The target is O-acetyl-ADP-ribose deacetylase 2, a bacterial enzyme.

Target sequence: MNKITVIQGDITNIASEAIINVANSSLLGGGGVDGAIHRAGGPVILAECQAIRSRQGGCKVGEAVITGAGTLPADYVIHTVGPRWSDGRHNEDTQLKSVYLSCFKLVGHHGIKTVSFPNISTGIYGFPKKRAAAIALDVIKHCIAENRTIEKVNLVCFDAENYDLYLKLLN

The site combines a helical stretch, from His38 to Ser54, with nearby loops, including a glycine-rich one following Leu28. Against it sat a 75-residue helical minibinder.

Starting binder: MNNLEELIEFFEELLEMVEENKNLSKEELYEILEIIGERMDEYVEDEDEDNEEVKKVRELDYKIVDIIIEKLFKQ

The two are predicted to dock like this:
Amino acid sequence: MNKITVIQGDITNIASEAIINVANSSLLGGGGVDGAIHRAGGPVILAECQAIRSRQGGCKVGEAVITGAGTLPADYVIHTVGPRWSDGRHNEDTQLKSVYLSCFKLVGHHGIKTVSFPNISTGIYGFPKKRAAAIALDVIKHCIAENRTIEKVNLVCFDAENYDLYLKLLN
Amino acid sequence: MNNLEELIEFFEELLEMVEENKNLSKEELYEILEIIGERMDEYVEDEDEDNEEVKKVRELDYKIVDIIIEKLFKQ
Repeated sequence: MNKITVIQGDITNIASEAIINVANSSLLGGGGVDGAIHRAGGPVILAECQAIRSRQGGCKVGEAVITGAGTLPADYVIHTVGPRWSDGRHNEDTQLKSVYLSCFKLVGHHGIKTVSFPNISTGIYGFPKKRAAAIALDVIKHCIAENRTIEKVNLVCFDAENYDLYLKLLN
Repeated sequence: MNNLEELIEFFEELLEMVEENKNLSKEELYEILEIIGERMDEYVEDEDEDNEEVKKVRELDYKIVDIIIEKLFKQ
């Protein structure tokens, strides 16, 4: 039973119960997927992020928080902060694993059956794409095996390189 | 002037601008949020929360963001 689907496209147009956002620690939005999610979902997401900021200050690298999804085709947005790549000697692999684990902890807690992940840390944050894809698939396969409620995980890639990497690693 | 004092001054100017400018576009509002987030991450992330300058920066941050949220809901 293959629950993982790889899609090349704009994650804001992919319907699923939860959409993963690649946030920064401030939870105030940014460029790329983060900006697209806030623009497409509208200000309700930002207002909920502000409430989270008031309670806990933001979101640390490797952690995740959850909000509603506004006008996105989803019920939830799970905001997570990926590591910035340096040289691989600053716990970047472990932090990226923690990103996926933190997201799936919230998926499990909320009974979420379908979730869409963007590429995490492989854009301006510089994580090597092949290395990141291998980590993502390893953790995702483990989390699917541990949570039978999960029906579908979409891996949504804006660029062809990340898309092709996932296809190769899955085959 | 240290980095937190400079940030306080910058955020005070930013607060005045968002309070007074009725014509900020949606795109400009999101750009301001990104700037705030970058400065908080760069200068405040690991600072002592009991520092009075940190408290002031956070107060300004929250005020500016609240105004921006209100403006975004009205657009």

The binder's second helix touched the target's Leu28, Gly30, His38, Arg39 and Leu46, while its third ran from the target's Arg53 to Pro43. All structures and outcomes here were computed, so each verdict on binding is a prediction from a modeled interface, not a measurement. Every candidate was compared with the parent sequence, the best design up to that point. Substitutions always refer to the binder.

## Candidate 1

Leu33→Trp and Asp66→Leu ranked far worse. Leu33, in the second helix, had rested on the target's Leu28 and Leu46; tryptophan reached His38 and hydrogen-bonded to Leu28's backbone. In the third helix, Leu66 could not keep aspartate's hydrogen bond to the target's Gln50. The binder shifted, and its Asp61 lost a salt bridge to Arg53.

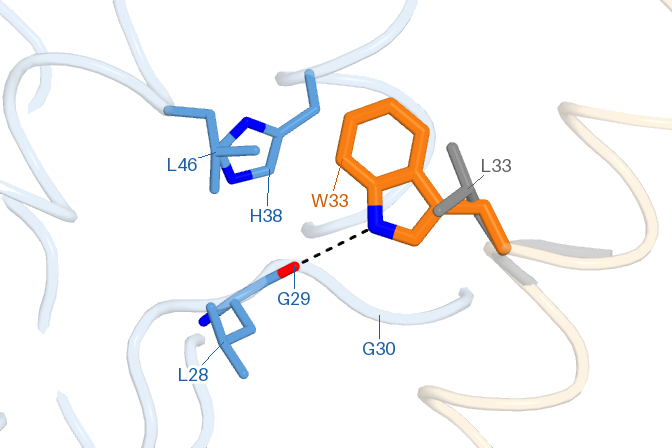
Leu33→Trp near target Leu28, His38 and Leu46, with the old binder overlaid on the new pose: old side chain gray, new orange, target blue. The close-ups each come from a single predicted structure, whose polar contacts are dashed; only those that persist from model to model count as bonds in the text.

## Candidate 2

Ile36→Gln, Ile69→Arg, Leu72→Met and Phe73→Glu together ranked worse. Gln36 and Arg69 made new hydrogen bonds, to the target's Leu28 backbone and Gln50, and Met72 stayed on Pro43. Glu73, however, gave up phenylalanine's contacts with Val44 and Ala47. Charged side chains may be a poor match for this nonpolar patch.

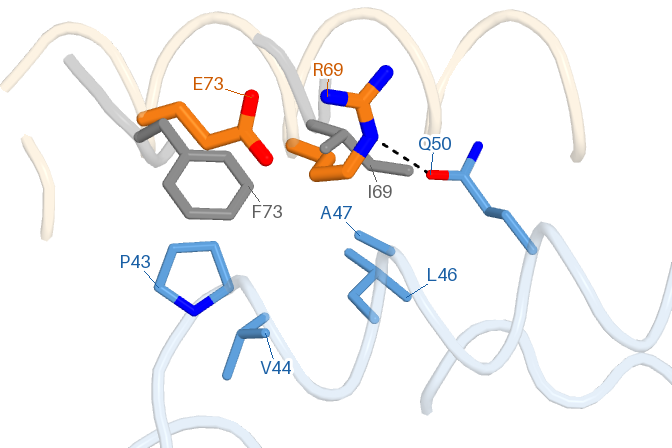
Ile69→Arg and Phe73→Glu beside target Pro43, Val44, Leu46, Ala47 and Gln50.

## Candidate 3

With Tyr30→Trp and Glu45→Tyr, the design ranked better and became the parent sequence. Tyr30 had lain against the target's His38 and Arg39; the larger indole spanned His38 and Leu46. In the binder's loop, Glu45 had only grazed Ser25, whereas tyrosine settled against Ser25 and Ser26. Either ring may have helped by covering more surface.

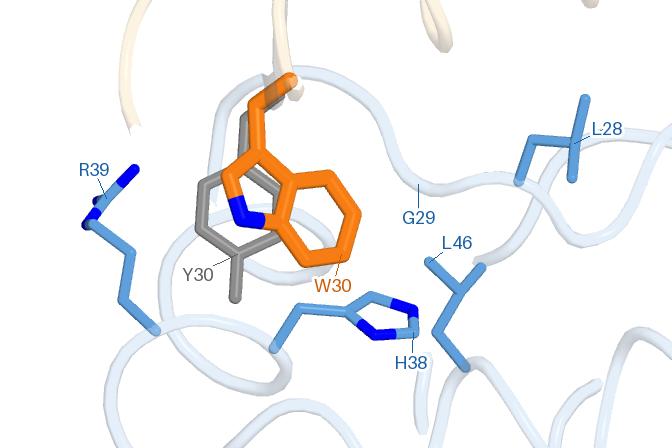
Tyr30→Trp among target Leu28, His38, Arg39 and Leu46.

## Candidate 4

Leu33→Ala, Arg58→Met, Ile69→Phe and Phe73→Lys ranked worse. The binder adopted a different pose, with third-helix Met58 taking over the target's Leu28 from position 33. Phe69 left Leu46, Ala47 and Gln50 for a patch around Gly35, and Lys73 landed near the target's Arg39, where like charges would be expected to repel.

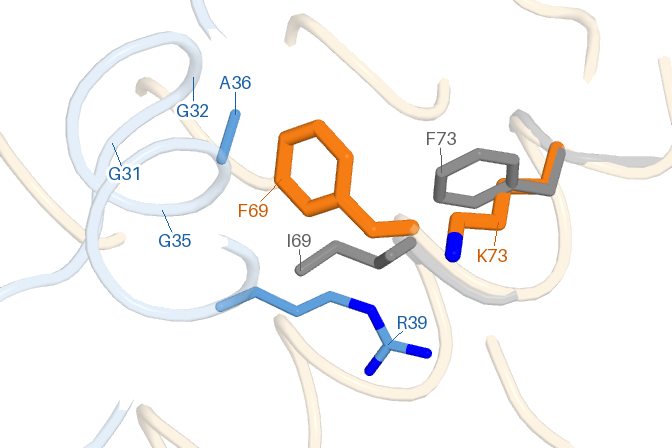
Ile69→Phe and Phe73→Lys near target Gly35, Ala36 and Arg39, with the old binder overlaid on the new pose.

## Candidate 5

The pair Arg58→Asn and Val65→Ile ranked far worse. Arg58 had only brushed the target's Gly57, and asparagine found no lasting partner. Ile65 added Leu46 to valine's contacts with Leu28 and Gln50, but the binder shifted and its Trp30 left Leu46. These contacts do not readily explain so large a drop.

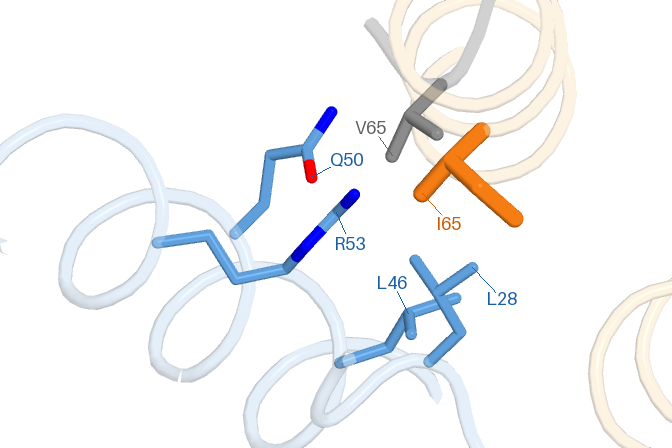
Val65→Ile beside target Leu28, Leu46, Gln50 and Arg53.

## Candidate 6

Arg58→Glu with Tyr62→Asp also ranked far worse. Both acids engaged the target's Arg53, Glu58 through a backbone hydrogen bond and Asp62 through a salt bridge that replaced tyrosine's packing. Meanwhile the pose moved, pulling the binder's Leu33 and Ile36 off the target's Leu28. The charge pairing apparently could not compensate.

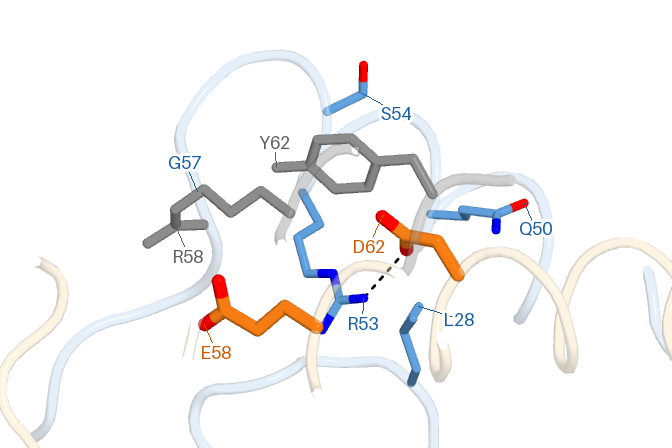
Tyr62→Asp and Arg58→Glu near target Gln50, Arg53 and Gly57.

## Candidate 7

Combining Arg58→Lys, Asp61→Glu, Tyr62→Arg and Val65→Ala ranked far worse. No reliable pose emerged, so the new contacts are unknown. Plausibly, arginine at 62 put positive charge beside the target's Arg53, while alanine removed much of the side chain that had covered Leu28.

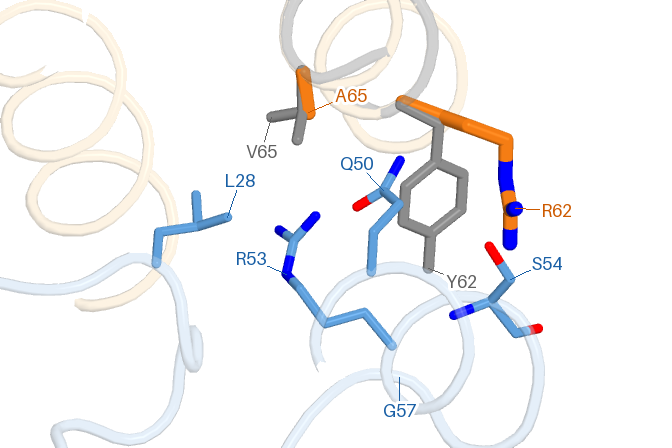
Tyr62→Arg and Val65→Ala overlaid on the parent's pose, near target Leu28, Gln50 and Arg53.

## Candidate 8

Leu33→Val, Glu34→Ala, Glu38→Asp and Asp61→Gln ranked better, and all were carried into a new parent sequence. Val33 moved from the target's Leu28 to Leu46. Positions 34 and 38, previously without steady partners, both met Gly30, and Asp38 hydrogen-bonded to Gly31's backbone. Gln61 exchanged the Arg53 salt bridge for hydrogen bonds to Ser26 and Arg53, and lay against Leu28.

In the shifted pose, the binder's Trp30 also reached Arg39, Gly42 and Pro43. Shorter side chains may have let the second helix approach the glycine loop, though no single substitution can be credited.

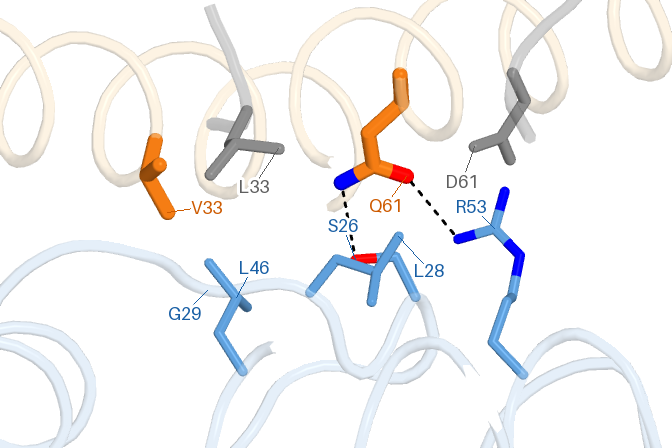
Asp61→Gln and Leu33→Val with target Ser26, Leu28, Leu46 and Arg53.

## Candidate 9

The set Val33→Met, Gly37→Tyr, Asp38→Ser and Asp41→Met ranked far worse. The binder could no longer be placed with confidence. In the parent, second-helix Gly37 had made a backbone hydrogen bond to the target's Asn24, and Asp41 had engaged Asn24, Arg84 and Tyr125. Tyrosine may not fit where glycine did, and methionine cannot supply aspartate's polar side-chain bonds.

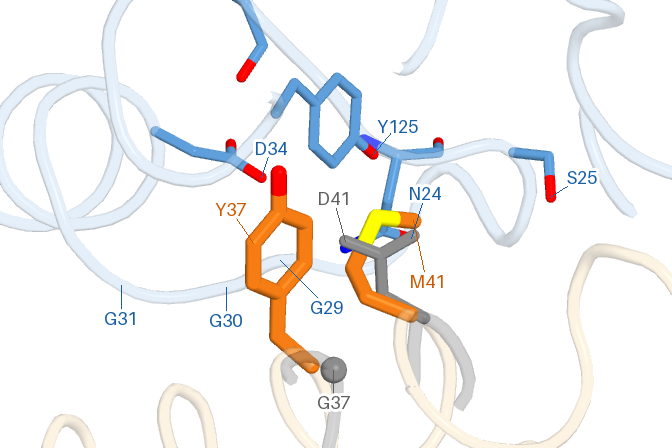
Gly37→Tyr and Asp41→Met overlaid on the parent's pose, near target Asn24, Gly30 and Tyr125.

## Candidate 10

Asp41→Glu and Phe73→Met left the ranking about the same, so the parent sequence stayed. Glutamate preserved the salt bridge to the target's Arg84 and the hydrogen bond to Tyr125. Methionine covered Pro43 and Val44 as phenylalanine had, suggesting that this patch does not require a ring.

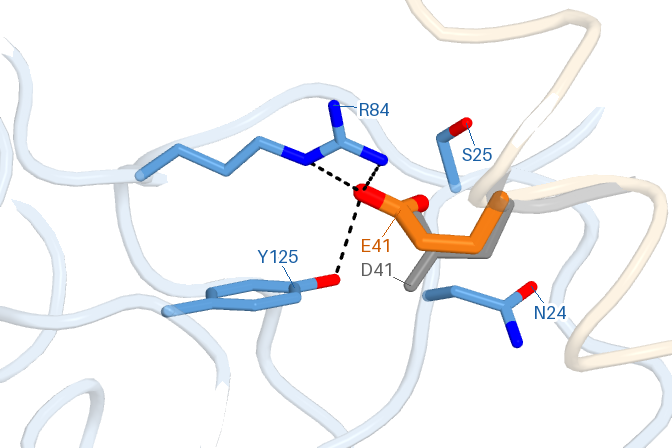
Asp41→Glu beside target Asn24, Arg84 and Tyr125.

## Candidate 11

Asp38→Glu, Asp41→Gln, Glu42→Ala and Phe73→Met ranked level with the parent and were not kept. Glu38 still touched the target's Gly31, without the hydrogen bond, and Ala42 lost only a glancing contact with Arg84. Gln41 kept its packing and backbone bond but dropped the salt bridge, which therefore seems dispensable, although new contacts elsewhere may have compensated.

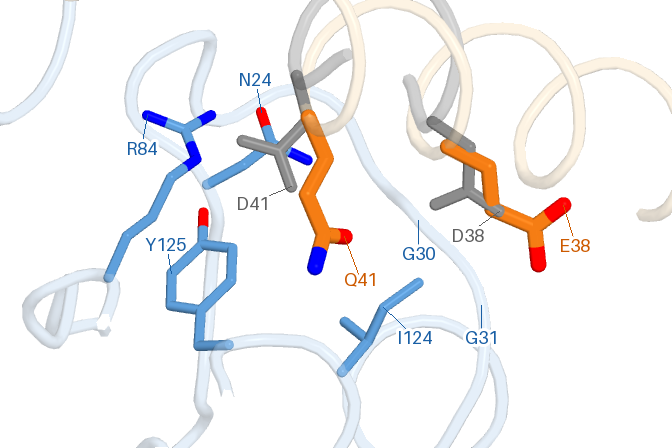
Asp41→Gln and Asp38→Glu near target Asn24, Gly31, Arg84 and Tyr125.

## Candidate 12

Glu31→Asp, Asp38→Glu, Glu42→Gln and Tyr62→Ala made little difference to the ranking and were set aside. Asp31 maintained the salt bridge to the target's Arg39. Ala62 surrendered tyrosine's packing on Gln50, Arg53 and Ser54 but retained the backbone hydrogen bond to Gln50, so the ring appears optional in this pose.

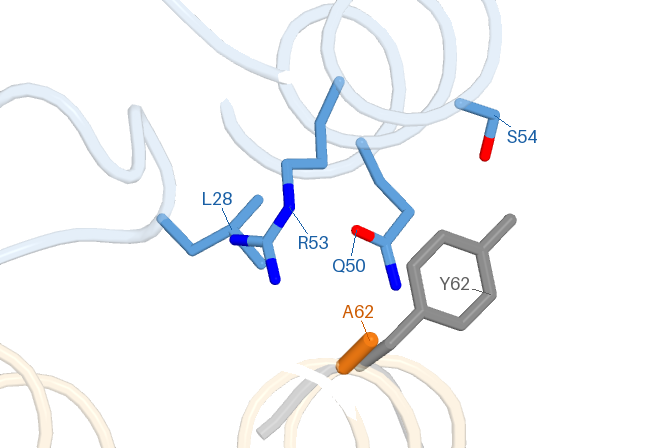
Tyr62→Ala beside target Gln50, Arg53 and Ser54.

## Candidate 13

Met40→His, Tyr45→Glu, Arg58→Asp and Tyr62→His ranked about even, leaving the parent in place. His40 stayed on the target's Ser26 and added a hydrogen bond to Arg53. Glu45 formed a salt bridge with Arg84, and Asp58 turned a like-charge encounter with Arg53 into another. His62 bonded to Gln50 but left Arg53 and Ser54. Such losses, or the cost of stripping water from charges, may have offset the gains.

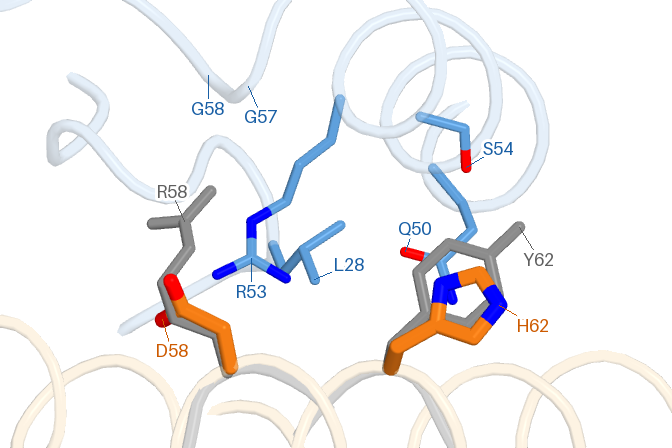
Tyr62→His and Arg58→Asp near target Gln50, Arg53 and Gly57.

## Candidate 14

Glu42→Asp and Arg58→Glu neither raised nor lowered the ranking appreciably, and were dropped. Position 42 remained at the fringe of the target's Arg84. Glu58 removed the like charge beside Arg53 but lost arginine's hydrogen bond to Gly57's backbone, perhaps an even trade.

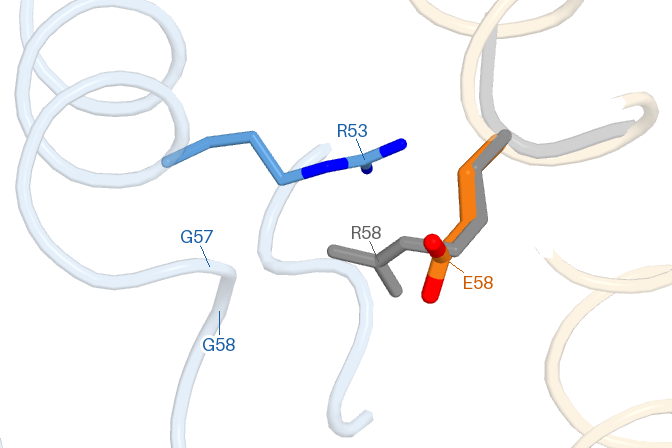
Arg58→Glu beside target Arg53, Gly57 and Gly58.

## Candidate 15

Asp38→Glu, Asp41→Asn, Ile69→Tyr and Leu72→Phe ranked far worse. Asn41 hydrogen-bonded to the target's Asn24 but lost the Arg84 salt bridge and the bond to Tyr125. Phe72 stayed on Pro43, while Tyr69 and the binder's Val33 both lost Leu46. Since Glu38 and a neutral residue at 41 had been tolerated before, the new rings are the likelier cause.

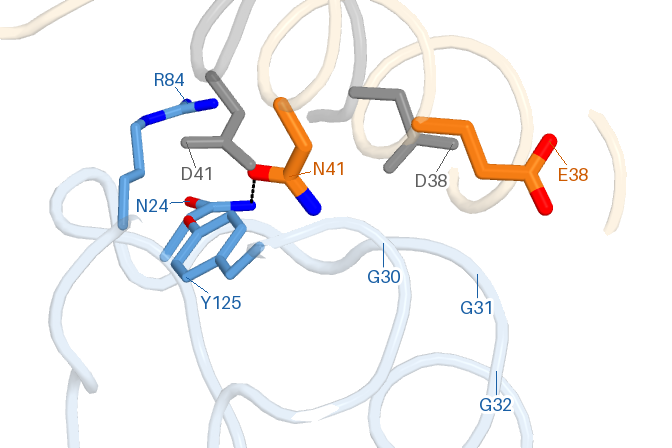
Asp41→Asn and Asp38→Glu near target Asn24, Gly31, Arg84 and Tyr125.

## Candidate 16

With Gly37→Arg, Met40→His, Gln61→Tyr and Leu72→Phe, the design ranked far worse. Its pose was too uncertain to yield contacts. His40 had been tolerated earlier, but arginine again put bulk at position 37, close to the target's loop, and tyrosine replaced the amide that had linked Ser26 and Arg53. Either could have disrupted the fit.

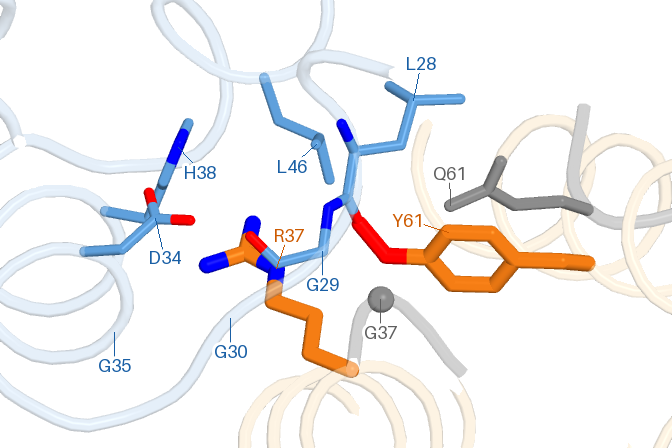
Gly37→Arg and Gln61→Tyr overlaid on the parent's pose, near target Leu28, Gly30 and His38.

## Candidate 17

Ile69→Phe and Phe73→Leu ranked far worse. Phe69 traded the target's Leu46 and Gln50 for Pro43, while Leu73 lost Val44 and scarcely reached Pro43. The binder's Val33, Gly37 and Met40 also lost contacts, suggesting that a poor fit on the third helix can unsettle the second.

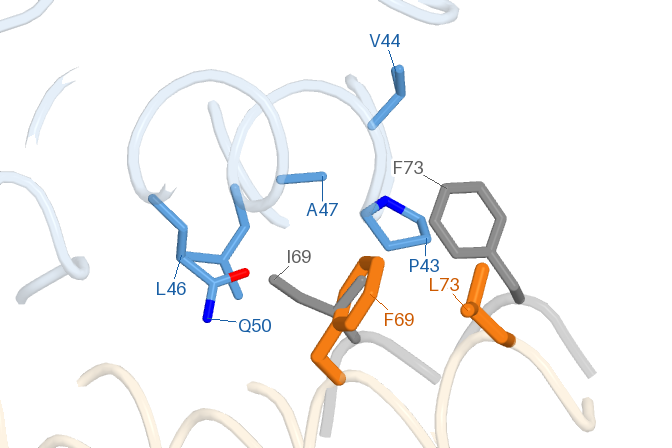
Ile69→Phe and Phe73→Leu beside target Pro43, Val44, Leu46, Ala47 and Gln50.

## What the target wants

The best design was candidate 8, carrying Tyr30→Trp, Leu33→Val, Glu34→Ala, Glu38→Asp, Glu45→Tyr and Asp61→Gln. It ranked better than the start, with a confidently predicted interface.

Final binder: MNNLEELIEFFEELLEMVEENKNLSKEELWEIVAIIGDRMDEYVYDEDEDNEEVKKVRELQYKIVDIIIEKLFKQ

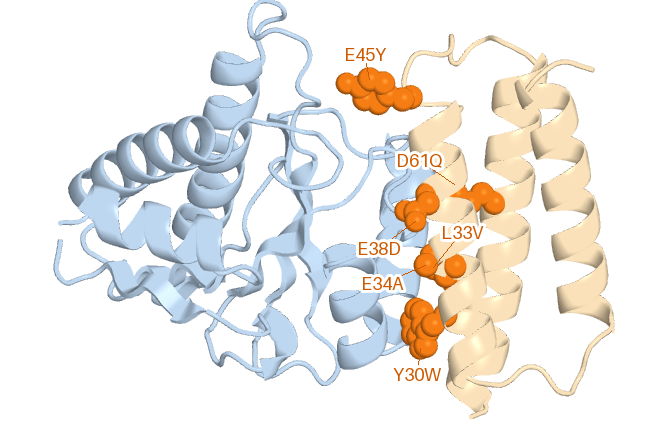
The final complex, with the target pale blue, the binder pale orange and side chains that differ from the start as orange spheres.

The predictions favor nonpolar cover for the target's Leu28 and its Pro43 to Ala47 patch: tryptophan at binder position 30, valine at 33 and 65, isoleucine at 69, leucine at 72, and phenylalanine or methionine at 73. Along the target's loops, they favor small residues, Ala34 and Gly37, beside an acid at 38. Polar groups complete the interface, with an acid at 31 for the target's Arg39, aspartate, glutamate or glutamine at 41 for Asn24, Arg84 and Tyr125, and glutamine at 61 for Ser26 and Arg53.

Binder positions 42, 45, 58 and 62 looked more forgiving in the final pose, and extra salt bridges brought no predicted gain. Because substitutions came in groups, the warnings are inferences, but the predictions argue against bulk at 33 or 37, aromatic rings at 69 or 72, and charge at 69 or 73.